# Shaping a nanobody against a DUF2007 protein

The starting design is a nanobody with no settled place on its target, a DUF2007 domain-containing protein from Chloroflexota. All structures and effects on binding described here are computed, so they are presumably sensible estimates, but none has been measured.

Target sequence, possibly one domain of the protein: MSTQEQLVAICTARQMEAQIIKGRLESEGIPTLLSYESASLVYGLTIDGLGEVKIMVPAHLAKEAKEILGV

Starting nanobody: QVQLQESGGGLVQPGGSLRLSCAASGFTFENYQNSWVRQAPGEGREWVSDIDPDGGTTFYADSVKGRFTIARDNVKNTLYLLMDSLKSDDTAVYYCARWNPREPGDLKLISYHWGQGTQVTVSS

In silico complex, binder last:
């Protein structure tokens, strides 16, 4: 059986929204990983609204995840 | 401009009930999915419930299933959360949220419009 878990990005969001989206997808049984930009770790200085997080899901669940989020 | 205004929070004993309301204005409310999200002291925001634009499909976090009911009134442009069997773990600021409209496309940024929140405190 195929065991390779291929993660694909389906959307991006700021940090707060990303946590909410992860909770929503996981409530539907879709494993979700948040992928952070390393530049958003700059100490003491964040560019407001630019700390985007990629919402990553298994490729075989990407269509369902997009339908749930309306993307 | 888009506005979401929550009300109906308060202090309640465990096992009690509250109904939260969210008055929406500045957009065509019936075209949007809406959500309730809560934030307990010292924690991040936690998704609670969603309702599709026509109110026909509803979704709940496992922690609230069977106790909370989301509803909407597209004539009055109002979102509701009926909370029953409240527990101390439900203590939080509750936010009404609307997803921003998105066109189809690669790696679109999702964001929300947020209300100011209403405090719910469940305390014995």
């Amino acid at each position: 059986m195929s065991t390779q878990e291929q993660l694909v990005a389906i959307c991006t969001a700021r940090q707060m929204e990303a946590q909410i989206i992860k909770g929503r997808l996981e409530s539907e049984g879709i494993p979700t990983l948040l992928s952070y930009e390393s530049a958003s770790l700059v100490y003491g200085l964040t560019i407001d609204g630019l700390g985007e997080v990629k919402i990553m899901v298994p490729a075989h669940l990407a269509k369902e995840a997009k339908e749930i989020l309306g993307v | 401009q888009v506005q979401l205004q929550e009300s109906g929070g308060g202090l309640v004993q465990p096992g009690g009930s509250l109904r939260l309301s969210c008055a929406a204005s500045g957009f065509t409310f019936e075209n949007y999915q809406n959500s309730w999200v809560r934030q307990a002291p010292g924690e991040g925001r936690e998704w609670v419930s969603d309702i599709d634009p026509d109110g026909g499909t509803t979704f709940y976090a496992d922690s609230v299933k069977g106790r909370f009911t989301i509803a909407r009134d597209n004539v009055k442009n109002t979102l509701y959360l009926l909370m029953d069997s409240l527990k101390s773990d439900d203590t939080a600021v509750y936010y009404c949220a609307r997803w921003n409209p998105r066109e189809p496309g690669d790696l679109k940024l999702i964001s929300y419009h947020w209300g100011q929140g209403t405090q719910v405190t469940v305390s014995s």

Residues are numbered sequentially along each chain, without an antibody numbering scheme. Every change is made in the binder, and each candidate is built from, and compared with, the best design so far.

## The CDR2 and CDR3 loops

What does F59D/L107M/I110Q/Y112W do across CDR2 and CDR3?

Prediction: The candidate ranks lower than the start. Two hydrophobic side chains become charged or polar, which may remove useful packing surface, but neither design is placed reliably and no single change can be blamed.

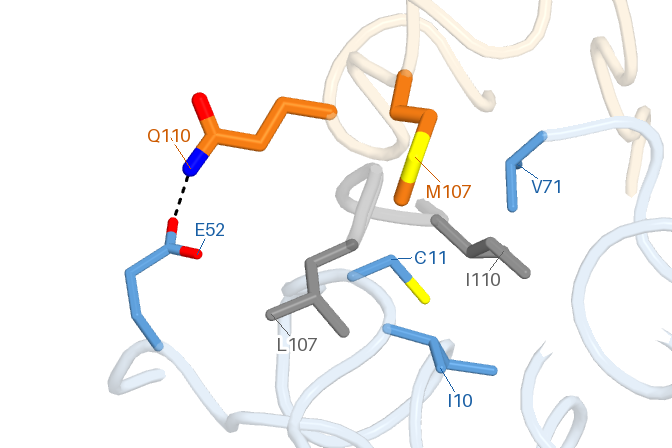
I110Q and L107M near target Ile10, Cys11, Glu52 and Val71, with the old binder laid onto the new pose, old side chains in gray, new ones in orange and target residues in blue. In every panel, a dashed line is a polar contact in that particular model; the text goes by what most predictions agree on, which may be fewer bonds.

What about W99L, near the start of CDR3?

Prediction: The ranking hardly moves. A large aromatic ring gives way to a smaller aliphatic side chain, and the binder's position stays uncertain.

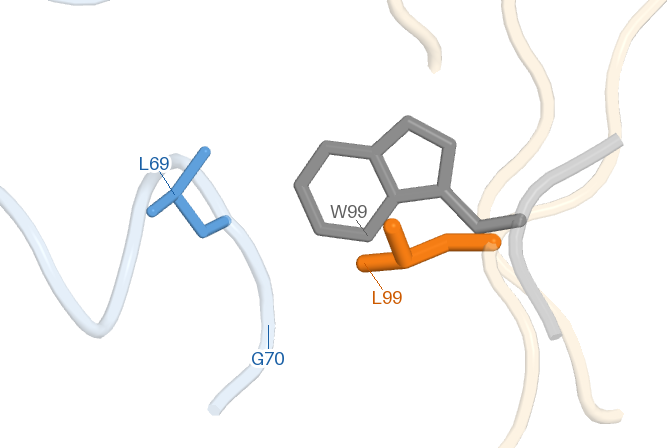
W99L with target Leu69 and Gly70.

How does D50E fare in CDR2?

Prediction: Binding is predicted to be weaker. Glutamate keeps the charge and adds a methylene, so length may matter here, though there is no dependable pose to show why.

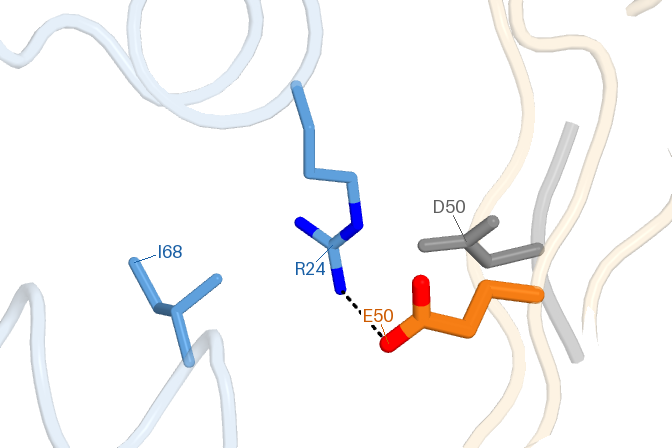
D50E with target Arg24 and Ile68.

What happens when L109E puts an acid in CDR3?

Prediction: It ranks about level with the start. Trading hydrophobic surface for charge does not settle the binder, and Leu109 stays.

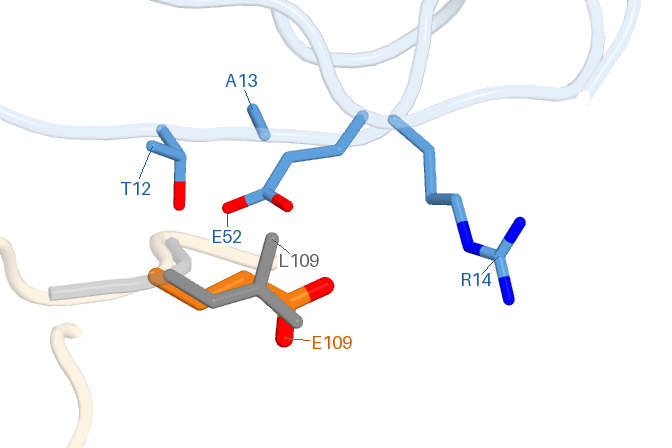
L109E with target Thr12, Ala13, Arg14 and Glu52.

And L107N, in the same loop?

Prediction: Expected binding is much the same. Asparagine is polar and roughly leucine's size, but the placement is too uncertain to assign it a partner.

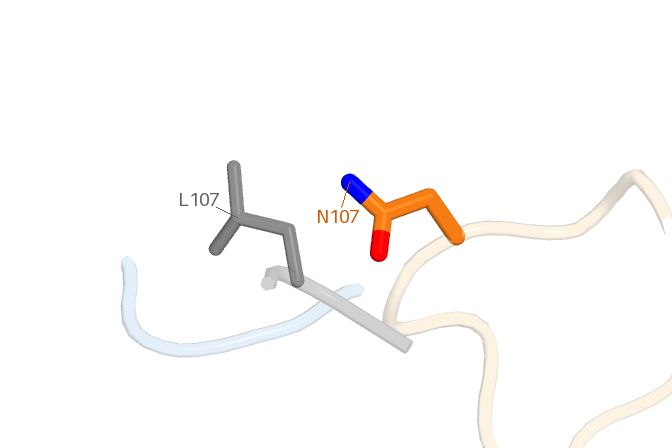
L107N, with the old binder laid onto the new pose.

Does K108M make a difference?

Prediction: There is little change in rank. Methionine keeps a long, flexible side chain in CDR3 while dropping the positive charge, and the pose remains unresolved.

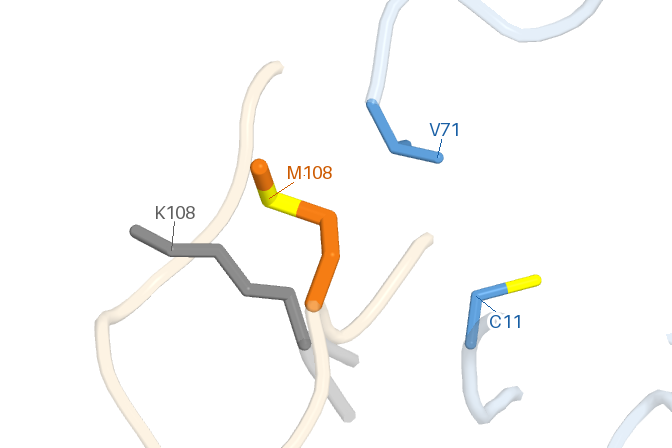
K108M with target Cys11 and Val71.

How does L109I compare?

Prediction: It roughly ties with the start. Moving the side chain's branch closer to the backbone preserves its hydrophobic character and yields no clear binding site.

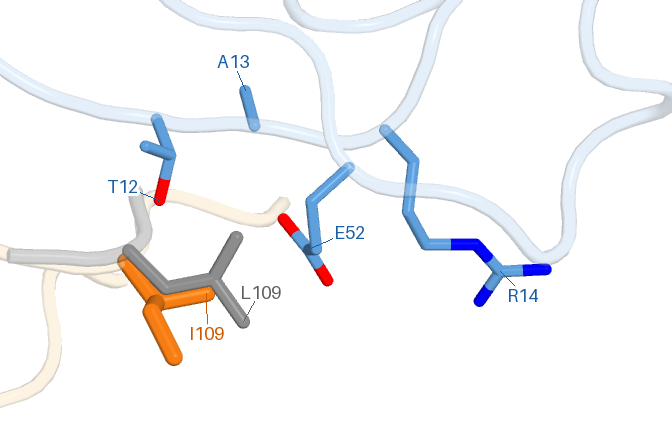
L109I with target Thr12, Ala13, Arg14 and Glu52.

What comes of K108Q?

Prediction: Modelled binding is essentially unchanged. Polar glutamine, like methionine, removes the charge without anchoring the loop.

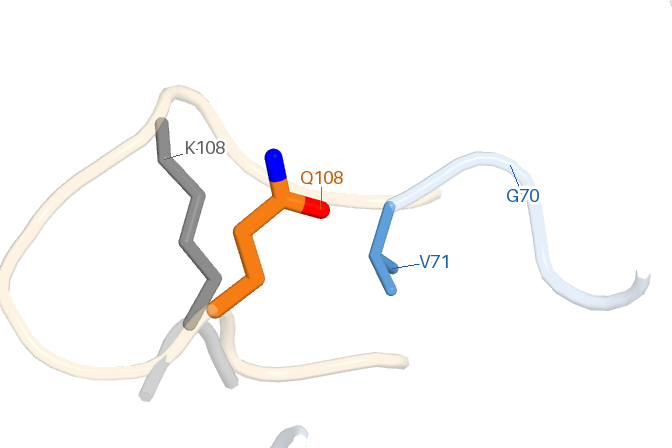
K108Q with target Gly70 and Val71.

What does S111H do toward the end of CDR3?

Prediction: The rank holds steady. An imidazole ring in place of a small hydroxyl produces no trustworthy contacts, and the start remains the best design so far.

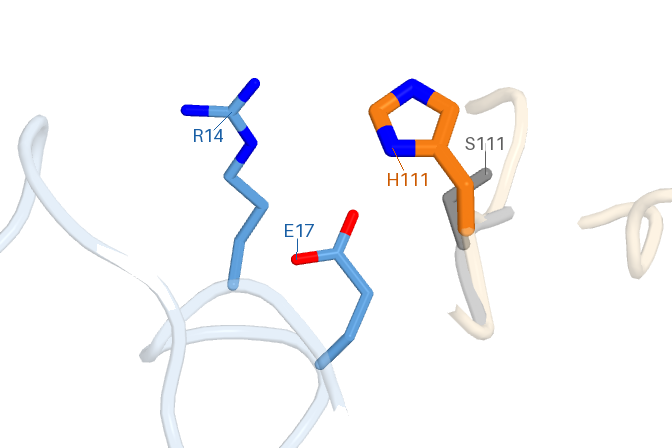
S111H with target Arg14 and Glu17.

How does P101I affect CDR3?

Prediction: This candidate is predicted to bind more tightly, and the change is carried forward. The binder now takes a definite pose, with Ile101 resting against Val71, the last residue of the target sequence. Isoleucine offers hydrophobic surface that suits valine, and removing proline frees the backbone; either could contribute.

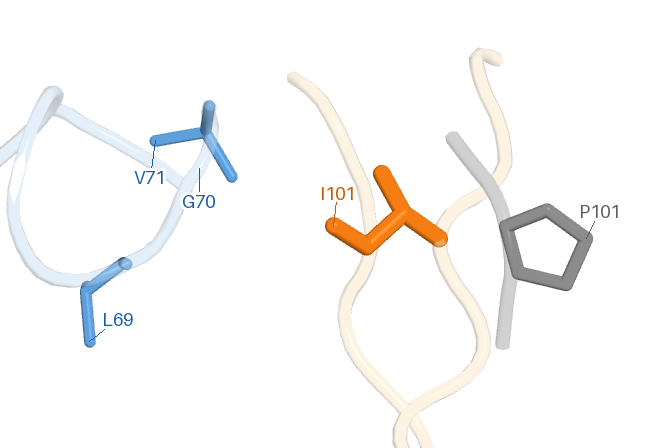
P101I with target Leu69, Gly70 and Val71.

## Around the target's Arg24

What follows from D50G/F59I/L109I/S111A?

Prediction: It ranks far lower and is set aside. Beforehand, the binder's Asp50 forms a salt bridge with target Arg24, and Phe59 lies against Arg24 and Glu28 on the same target helix. In CDR3, Leu109 meets target Thr12 and Ala13, while Ser111 grazes target Glu17.

Afterward, the binder has no reliable placement. Glycine cannot form the salt bridge and isoleucine lacks phenylalanine's flat face, making the CDR2 changes plausible causes, though neither is tested alone.

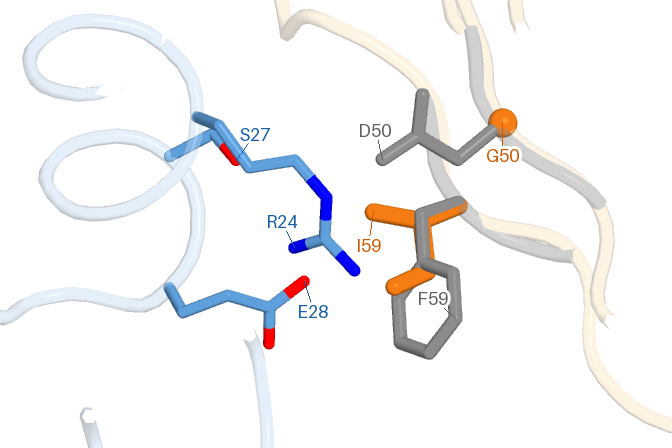
F59I and D50G near target Arg24, Ser27 and Glu28, with the variant laid onto the earlier design's pose.

What is the effect of W99R in CDR3?

Prediction: Tighter binding is predicted, so Arg99 is kept. The tryptophan sits against target Leu69, whereas the arginine lies near target Arg24, where like charges would ordinarily repel. The binder's Ile101 gains contact with target Gly70, which may reflect a better-seated loop, but the contacts do not fully explain the gain.

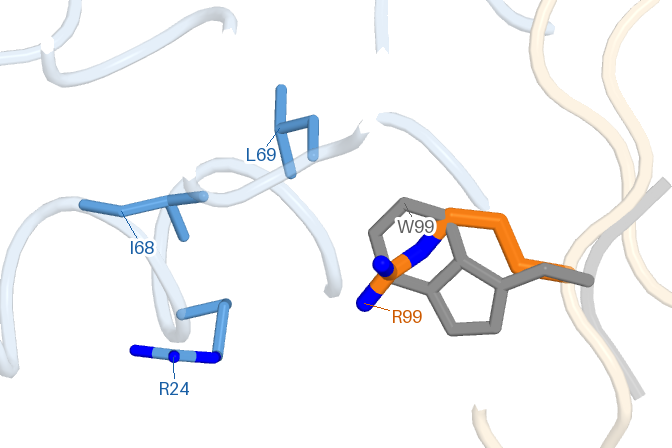
W99R with target Arg24, Ile68 and Leu69.

## Along the target's strand

How does L109E fare with Ile101 and Arg99 in place?

Prediction: This time it ranks higher and joins the best design so far. Leu109 lies against target Thr12, Ala13 and Glu52, while glutamate only brushes Thr12. The binder's Lys108 also loses a backbone hydrogen bond to Thr12. These losses do not account for the improvement. Since the same change is neutral in the starting design, its value appears to depend on the rest of the loop.

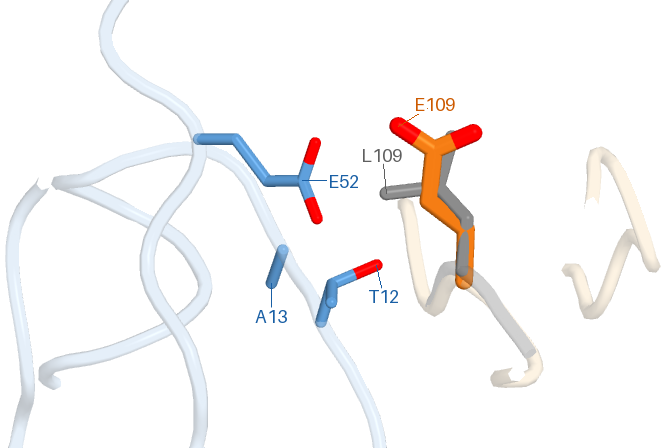
L109E with target Thr12, Ala13 and Glu52.

What about D52S/G55S/P104S/E109K?

Prediction: The candidate ranks about the same and is not adopted. Binder positions 52, 55 and 104 have no lasting contact before or after. Lys109 replaces glutamate's glancing contact with a salt bridge to target Glu52, and the binder's Leu107 picks up target Cys11. The charge pair may only repay the cost of shedding water, or the other changes may offset it.

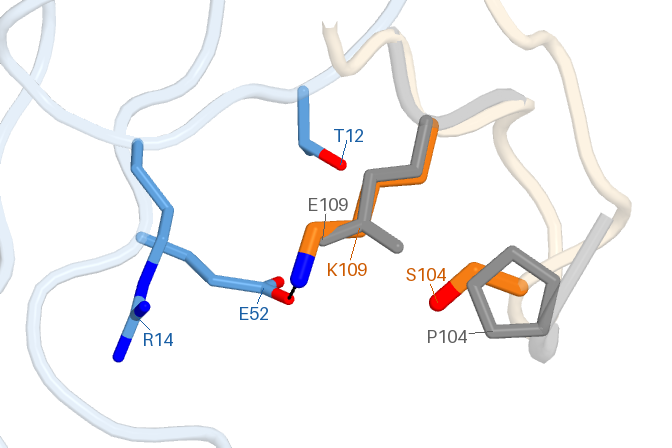
E109K and P104S with target Thr12, Arg14 and Glu52.

What does reversing a charge with K108D do?

Prediction: The binder is predicted to bind more weakly, so Lys108 stays. Both residues touch target Val71 and hydrogen-bond to target Thr12 backbone to backbone, a link that needs no particular side chain. Elsewhere, the binder's Arg99 loses a contact with target Leu69 that it has in the best design so far. The cost may therefore be indirect and specific to this setting.

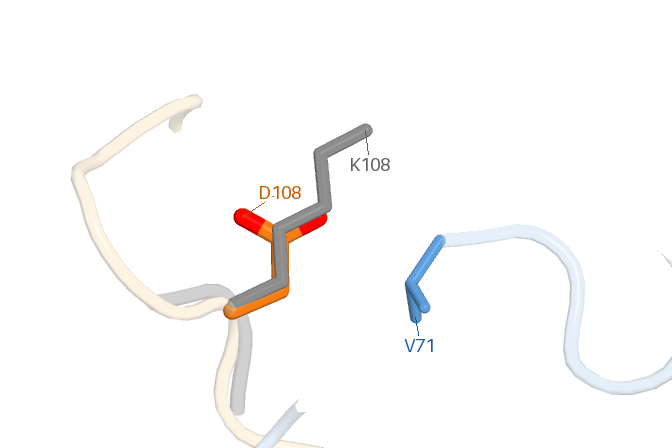
K108D with target Val71.

How does I110S turn out?

Prediction: Modelled binding is far weaker, and Ile110 is retained. Isoleucine nestles among target Cys11, Ile21, Leu69 and Val71, a hydrophobic patch where strand, helix and chain end meet. Small, polar serine keeps the backbone hydrogen bond to target Thr12 but gives up all that packing.

The binder's Trp47 also parts from target Ile20, and its Ile101 from target Gly70. A backbone hydrogen bond gained between Lys108 and target Thr12 does not compensate, suggesting that filling this patch supports the wider interface.

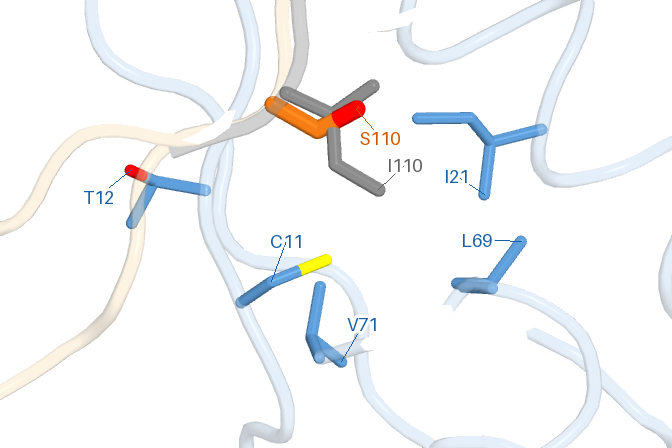
I110S with target Cys11, Thr12, Ile21, Leu69 and Val71.

What happens with Q33T/D54G/G55T/K108D, spanning all three CDRs?

Prediction: The combination ranks higher, and all four changes are carried forward. Binder positions 33, 54 and 55 make no persistent target contact in either form. Asp108 keeps lysine's backbone bond to target Thr12 and its contact with target Val71. Because K108D alone ranks lower, its companions seem to matter, perhaps by reshaping the loops, but the contacts offer no explanation.

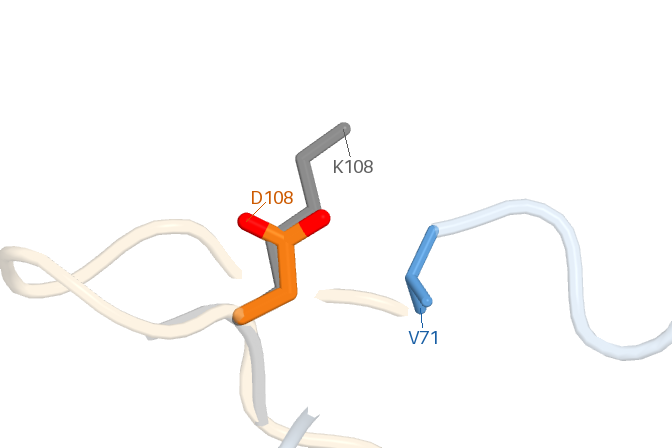
K108D with target Val71.

## The surrounding loop positions

What does P104S do on its own?

Prediction: Expected binding stays about level, and proline remains. Neither residue at this CDR3 position engages the target consistently, and any flexibility that serine adds brings no apparent benefit.

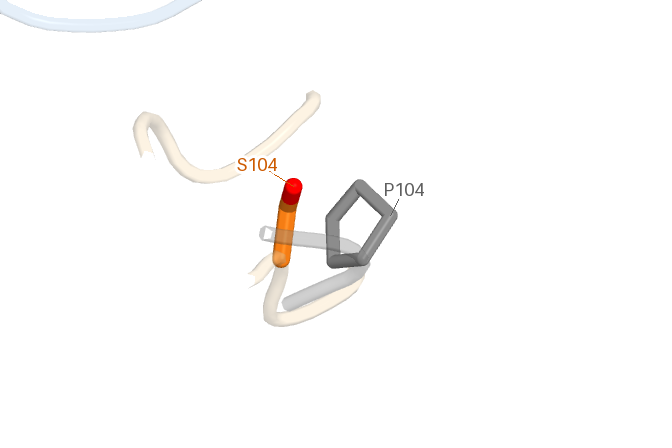
Close-up of P104S.

And F29L, in CDR1?

Prediction: The two designs rank much alike, so Phe29 stays. Neither side chain has a stable partner on the target, and leucine preserves the position's hydrophobic character.

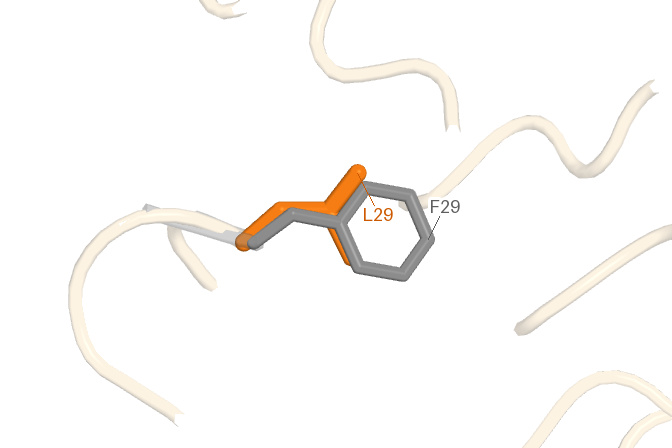
Close-up of F29L.

## The interface as a whole

The best design overall carries Q33T/D54G/G55T/W99R/P101I/K108D/L109E. It ranks far higher than the start, and its interface is predicted with confidence.

Its sequence: QVQLQESGGGLVQPGGSLRLSCAASGFTFENYTNSWVRQAPGEGREWVSDIDPGTGTTFYADSVKGRFTIARDNVKNTLYLLMDSLKSDDTAVYYCARRNIREPGDLDEISYHWGQGTQVTVSS

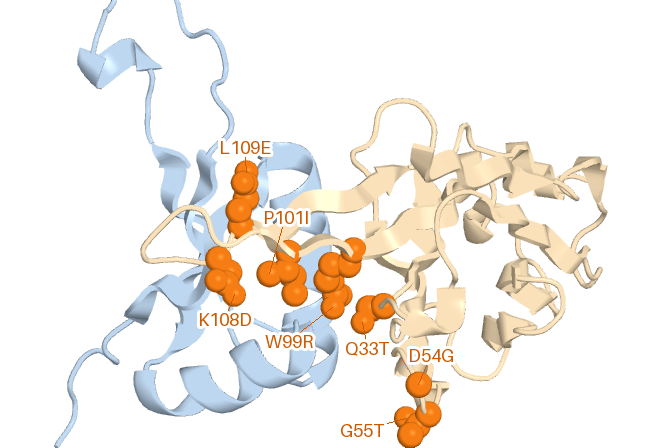
The final complex, with the target pale blue, the binder pale orange and side chains that differ from the start as orange spheres.

What does this target want from a binder?

The predictions favor a CDR3 that pairs with the target's strand and covers the neighboring hydrophobic patch. Binder positions 108 and 110 form backbone hydrogen bonds with target Thr12, while Leu107 lies over target Ala9, Ile10 and Thr12. Branched hydrophobic side chains suit position 110, among target Cys11, Ile21, Leu69 and Val71, and position 101, against target Gly70 and Val71.

On the target's helix, the favored arrangement is a short acid at binder position 50 for the salt bridge to target Arg24, with the binder's aromatic Trp47 and Phe59 against that same arginine. Framework residues Val37, Arg45, Trp47 and Trp114, together with CDR3's Tyr112, cover the stretch around target Met16 and Ile20, although none is varied alone.

The binder's Arg99, which reaches target Leu69, and Glu109 are favored for less clear reasons, and Asp108 appears in a higher-ranking design only with its companion changes. The predictions argue against a small polar residue at 110, a longer acid at 50, and sets of changes that strip away both Asp50 and Phe59.